Student: The target is a PARP-type domain-containing protein from Sphingobium, possibly just one domain of it: MTEFYSEKVVTIRKPRRCDGCGTMMNKGDQALSYSGRFDGDFGSFSLHTDCREAELAWNKMSGNYSWEFLGLGELEADDWPWLLESYPTVAARMNITAERIAEHQAEQKRMQEWHMEQARKRDAERLDRLAARAKEHQP

The starting minibinder is: SSASRWKRWKINFFAGLWQEGRGNPAIVREAYRRVAEKLRRSSSPRRRAFYARALEAIQERYPDILSPRVAREILREVRR

A model of the two together, with the target as the first chain:
């Protein structure tokens, strides 16, 4: 059984979706194409060249071994600021904007503030109970 | 696109694993362990389902190395 993996830049002949960002690549666009075979499963994939660059950079900074690879479709909101700063054209195609990032960060801040307020309330209630018990047991 | 992302991951994963280890049992067990660790750390239901499917695929590919007993032992160790 042979497994292999090859990569090359090709010119798109028929419109197809980028396997990175999910948006259309049109006839004449350059794409990074690669293929592989694993035990009867053959796959061929094409990405915008900058999507492939972004994907590889993301996995490298994440500390992934080459076989732990994650595609751009697995990005989560915490990675959006990095993508927008480092690969703005890719971020634009994925509709990752400063506005969406700010909305997400505001929601995270509201949730954090709510959790801290709940913890403060529980601590205050605990202190009230301890104070009440101390009064009851004071000689 | 979910099916497409899975196929892309699977081909990439197994090609890379073969290139690194050529079927070496210790490397296969380590790969299984690392995916199990990623599953344990993940809170997203989508991400957890992805890694659970990946563990099944590794065991299916290397059933002699990852017998049910070996797989259970690795999963027990990761949960500690």
């Amino acid at each position: 059984m042979t497994e292999f993996y090859s990569e090359k830049v090709v010119t798109i002949r028929k419109p197809r979706r980028c396997d990175g960002c999910g948006t259309m690549m049109n006839k004449g666009d350059q794409a990074l194409s690669y293929s592989g075979r694993f035990d009867g499963d053959f796959g061929s994939f094409s990405l915008h060249t900058d999507c492939r660059e972004a994907e590889l950079a993301w996995n490298k900074m994440s500390g992934n071994y080459s076989w732990e690879f994650l595609g751009l479709g697995e990005l989560e909101a915490d990675d959006w600021p990095w993508l927008l700063e480092s690969y703005p054209t890719v971020a634009a195609r994925m509709n990752i904007t400063a506005e969406r990032i700010a909305e997400h960060q505001a929601e995270q801040k509201r949730m954090q503030e709510w959790h801290m307020e709940q913890a403060r309330k529980r601590d205050a209630e605990r202190l009230d109970r301890l104070a009440a018990r101390a009064k009851e047991h004071q000689p | 696109s979910s099916a497409s992302r899975w196929k892309r991951w699977k081909i990439n994963f197994f090609a890379g694993l073969w290139q690194e280890g050529r079927g070496n049992p210790a490397i296969v067990r380590e790969a299984y362990r690392r995916v199990a660790e990623k599953l344990r750390r993940s809170s997203s239901p989508r991400r957890r389902a992805f890694y659970a499917r990946a563990l099944e695929a590794i065991q299916e590919r290397y059933p002699d190395i990852l017998s049910p007993r070996v797989a259970r032992e690795i999963l027990r160790e990761v949960r500690r």

Where do they meet?

Tutor: The binder's first helix lies across target strands carrying Y34, F38, F42 and F45. Its second helix meets the target's W67 and E68, and its third reaches the target's E74 and E76. All structures and outcomes here come from computation, not experiment.

Student: The first round changes the binder's F to Y at position 14, E to Y at position 20 and A to G at position 31. Does that help or harm binding?

Tutor: It is predicted to harm it. In the starting design, F14 rests against target F38, while E20 and A31 touch target W67. The variant has no reliable placement, so its contacts are unknown. Glycine may loosen the second helix, but any of these substitutions could be responsible.

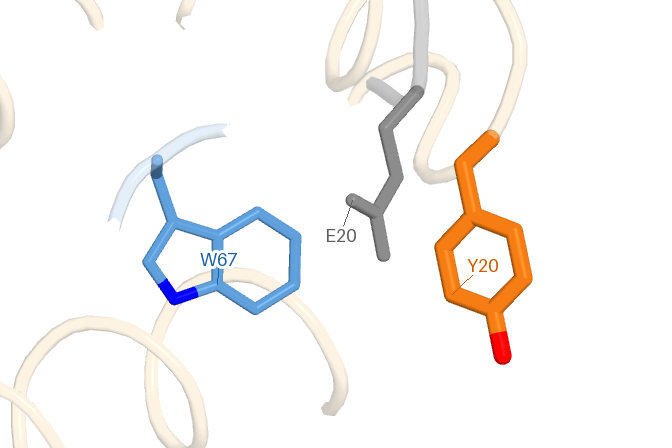
E to Y at position 20 beside target W67, with the old side chain gray, the new one orange and target residues blue. Throughout, dashed lines are the polar contacts of just the one model drawn; the discussion ignores those that don't recur across predictions.

Student: Does A to I at position 31, alone, tend to improve or spoil binding?

Tutor: It tends to spoil it, by prediction. Alanine sits against target W67, and with isoleucine the complex becomes uncertain. Isoleucine branches close to the backbone, which may be an awkward shape for this helical position.

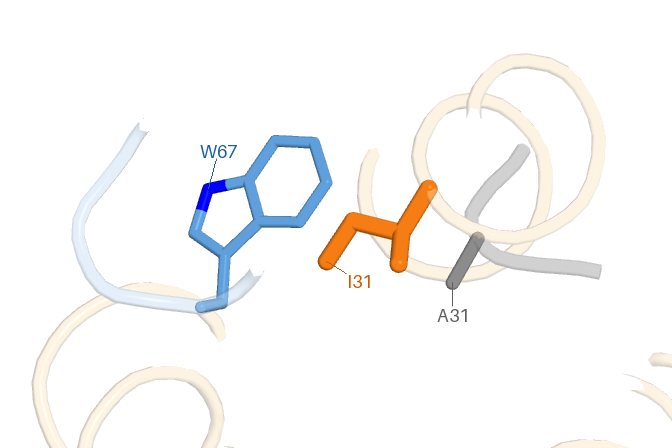
A to I at position 31, near target W67.

Student: With K to P at position 38, would the binder hold on more firmly?

Tutor: No, much less firmly in the model. The lysine lies along target E68 and forms a salt bridge with it. Proline cannot do that, and it also lacks the backbone hydrogen a helix needs. Distortion of the second helix could explain why no dependable pose emerges.

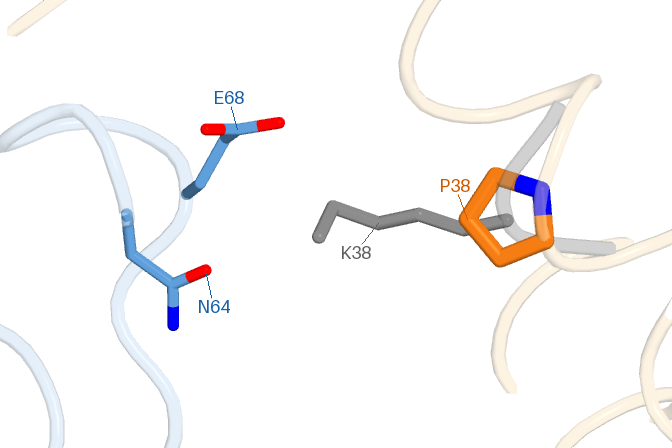
K to P at position 38, laid onto the earlier pose, with target N64 and E68.

Student: Do A to P at position 15, L to A at position 17 and R to K at position 34 improve binding?

Tutor: No, they make predicted binding far worse. Binder A15 has no steady contact and L17 only grazes target W67, whereas R34 lies against target Y65, W67 and E68, pairing with the last by charge. The variant cannot be placed with confidence. Proline inside the first helix is a reasonable suspect, though it isn't tested alone.

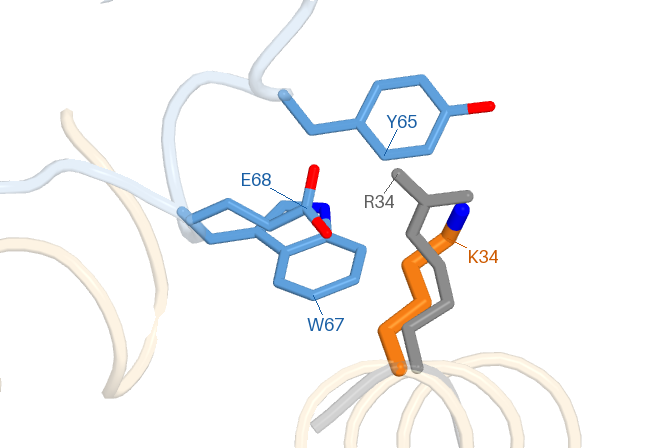
R to K at position 34, laid onto the earlier pose, with target Y65, W67 and E68.

Student: What do F to L at position 14, W to Y at position 18 and R to D at position 47 do to affinity?

Tutor: They sharply reduce predicted affinity, leaving no trustworthy pose. Beforehand, binder F14 meets target F38, and W18 brushes target E3. Binder R47 hydrogen-bonds to the backbone of target E74 and salt-bridges target E76. Aspartate would face those acids with a like charge, but the other substitutions may cost something too.

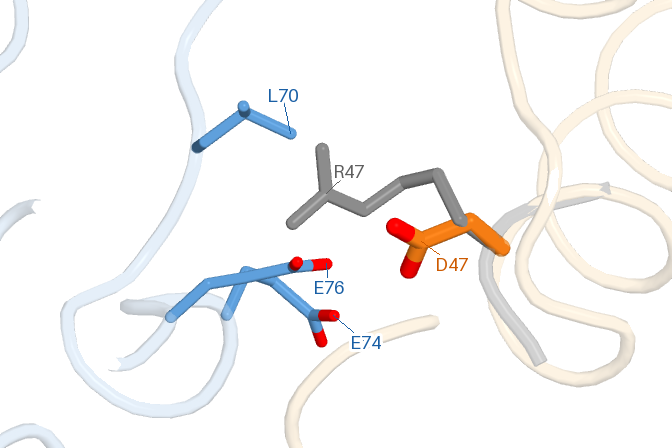
R to D at position 47, laid onto the earlier pose, with target L70, E74 and E76.

Student: Assume S to T at position 42 and A to M at position 54. Is binding predicted to drop?

Tutor: No, it's predicted to stay about level. Neither the loop position, 42, nor the third-helix position, 54, holds a steady target contact before or after, which probably explains the tolerance. The starting design remains the running best.

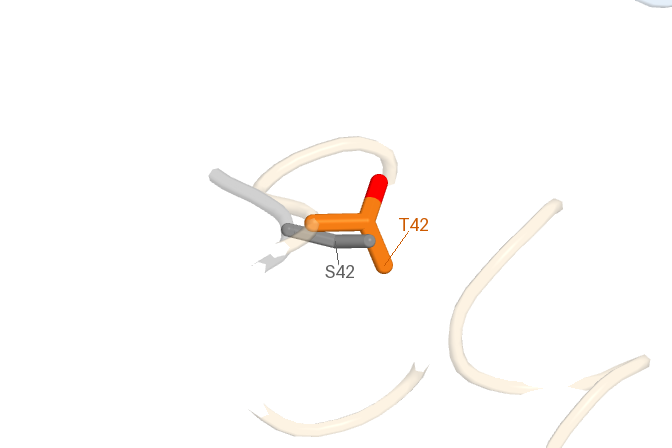
S to T at position 42, with no target residue close enough to draw.

Student: Do K to R at position 7, N to A at position 12 and R to K at position 47 help or harm?

Tutor: Neither, really, in the prediction. Binder R7 keeps lysine's hydrogen bond to the backbone of target F42 and adds a salt bridge to target D41. Binder A12 gives up asparagine's contact with target F69. Binder K47 stays positive and pairs with target E74 and E76. Gains and losses may cancel, and none of these is carried forward.

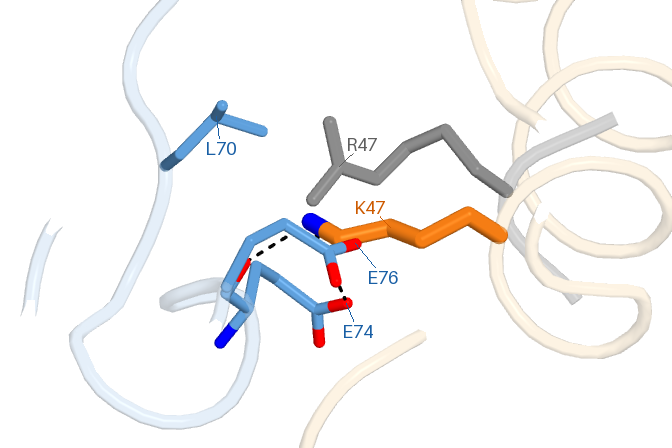
R to K at position 47, with target L70, E74 and E76.

Student: Do N to Y at position 12, F to M at position 14 and G to F at position 16 tend to improve or spoil binding?

Tutor: They are expected to spoil it. Originally these first-helix residues touch target F69, F38 and, faintly, W67, respectively. The variant's position is unresolved. Added rings might crowd the interface, or methionine might replace phenylalanine poorly.

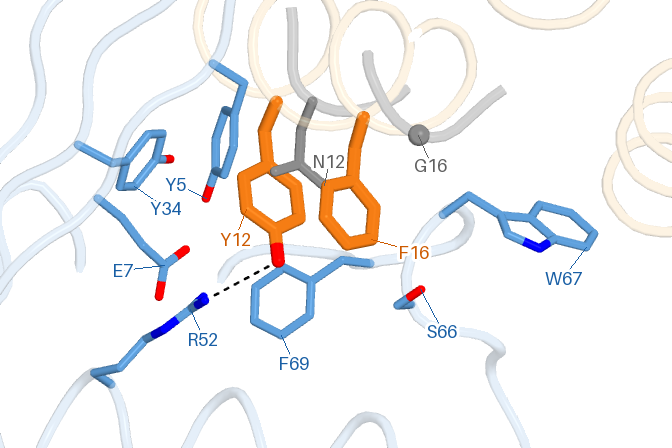
N to Y at position 12 and G to F at position 16, with target residues including Y34, W67 and F69.

Student: Would A to F at position 31 give a firmer hold?

Tutor: Yes, a firmer predicted hold, and this becomes the running best. Like alanine, phenylalanine contacts target W67, but its flat ring plausibly covers the tryptophan better. Given isoleucine's result, shape seems to matter beyond greasiness. Elsewhere, binder F50 gains contact with target L70 and binder S44 hydrogen-bonds to target E76, while binder K38 loses its salt bridge.

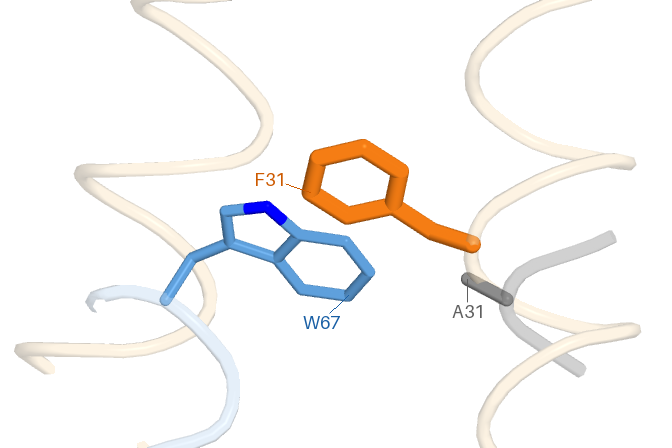
A to F at position 31, against target W67.

Student: On that design, does F to L at position 14 improve binding?

Tutor: No, computed binding is far worse. Leucine still touches target F38, although binder R61 loses its contact with that residue. The substitution stands alone here, so I infer that target F38 prefers a broad aromatic face to a smaller aliphatic one.

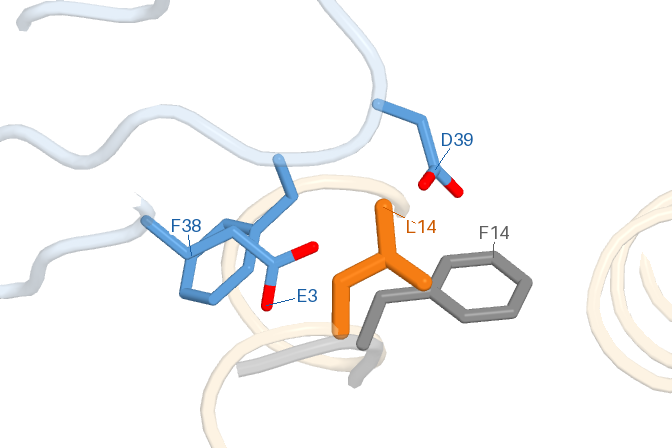
F to L at position 14, with target E3, F38 and D39.

Student: What do S to R at position 4 and R to K at position 61 do to affinity?

Tutor: They raise it in the model, and both join the running best. Binder S4 only skims target D19 and F45. Arginine reaches further, salt-bridging D19, lying against F45 and hydrogen-bonding to the backbone of target S44. In the third helix, K61 keeps arginine's contact with target F38 and adds a salt bridge to target D39. Both supply positive charge to an acid, so the credit can't be divided.

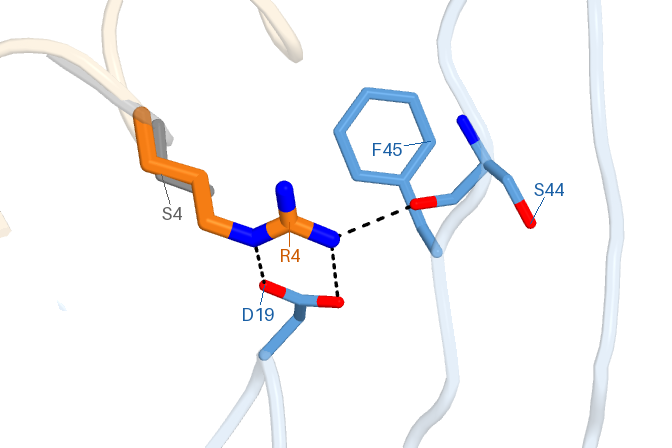
S to R at position 4, with target D19, S44 and F45.

Student: Assume I to F at position 11, F to Y at position 13 and F to E at position 31. Is binding predicted to drop?

Tutor: No, it's predicted to rise, and all are carried forward. Binder I11 touches target G36 and F45, while F11 also reaches target Y34, F38, F42 and G43. The glycines, lacking side chains, presumably leave room for a ring among those aromatics. Binder Y13 keeps contact with target W67 and extends to E68. Binder E31 still lies against W67 and now hydrogen-bonds to it, despite the like charge of target E68 nearby. Their separate contributions are unknown.

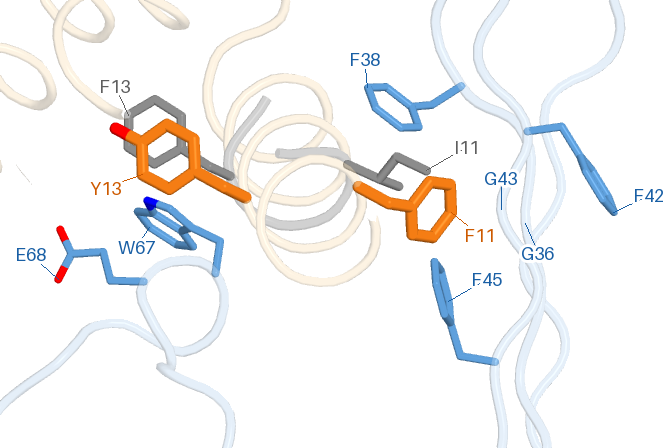
I to F at position 11 and F to Y at position 13, with target residues including G36, F38, F45, W67 and E68.

Student: Do F to E at position 14, E to Q at position 20 and R to L at position 34 help or harm?

Tutor: They do heavy predicted harm. Binder E14 still touches target F38 but brings negative charge near target D39. Binder Q20 keeps glutamate's contact with target W67. Binder L34 loses arginine's contact with target Y65 and its salt bridge to E68. Losing either the ring or that charge pair could account for it.

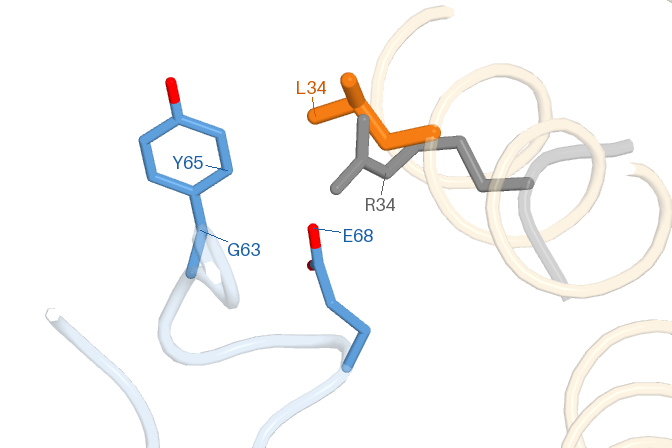
R to L at position 34, with target G63, Y65 and E68.

Student: Do N to E at position 12 and A to L at position 54 tend to improve or spoil binding?

Tutor: They spoil it badly in the prediction. Binder E12 keeps asparagine's hydrogen bond to target Y34, and adds contact with target F69 and a salt bridge to target R52. Position 54 still has no steady contact, though binder R47 and Y51 lose touch with target L70. The contacts don't clearly explain so large a decline.

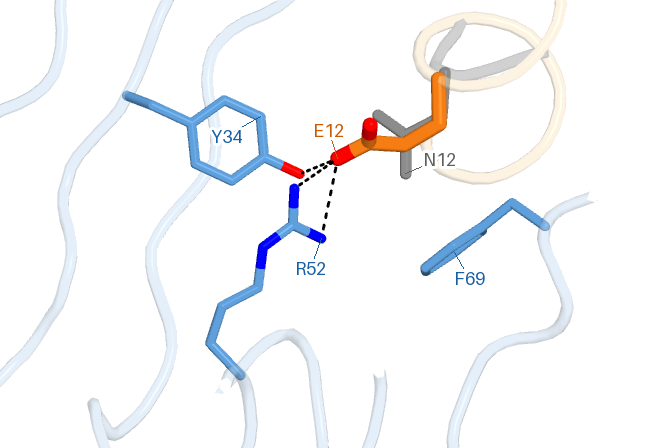
N to E at position 12, with target Y34, R52 and F69.

Student: Would F to L at position 14 give the current running best a firmer hold?

Tutor: No, a much weaker modelled hold again. Leucine keeps contact with target F38, but binder W9 slips off target L70, and binder Y13 and K38 lose their contacts with target E68. The revised interface apparently still depends on that phenylalanine.

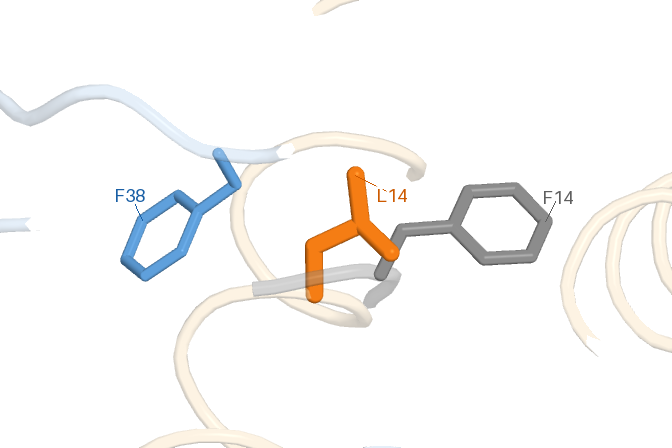
F to L at position 14, beside target F38.

Student: Do W to Y at position 9 and F to I at position 11 improve binding?

Tutor: No, they make predicted binding far worse. Binder Y9 touches target F69 in place of tryptophan's partner, L70. Binder I11 keeps target G36 and F45 and picks up Y5, but loses Y34, F38, F42 and G43. The binder's salt bridges to target E68 also disappear. That fits a need for the ring at position 11, although position 9 may share the blame.

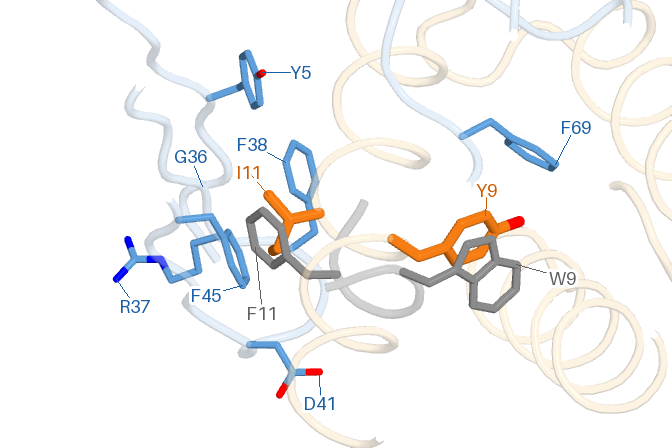
F to I at position 11 and W to Y at position 9, with target residues including G36, F38, F45 and F69.

Student: Which design is best overall, and what does this target want?

Tutor: The design from round twelve is predicted to bind far better than the start, with a confidently modelled interface. It carries R4, F11, Y13, E31 and K61: SSARRWKRWKFNYFAGLWQEGRGNPAIVREEYRRVAEKLRRSSSPRRRAFYARALEAIQEKYPDILSPRVAREILREVRR

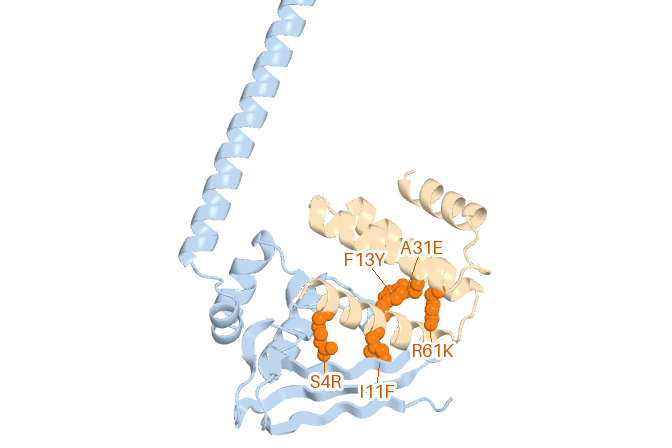
The final complex, with the target pale blue, the binder pale orange and side chains that differ from the start as orange spheres.

Tutor: The predictions favor aromatic rings on the binder's first helix, most clearly F14 against target F38, and probably F11 over target G36 and G43. Beside target W67, they favor phenylalanine at position 31, or a hydrogen-bonding glutamate introduced together with F11 and Y13.

Around that center, they favor positive side chains facing acids: binder R4 at target D19, R34 and K38 at target E68, R47 near target E74 and E76, and K61 at target D39 and D41.

They disfavor leucine at position 14, isoleucine at position 31 and proline within the contacting helices. Less certainly, because other substitutions come with them, they also disfavor acids at positions 12, 14 and 47.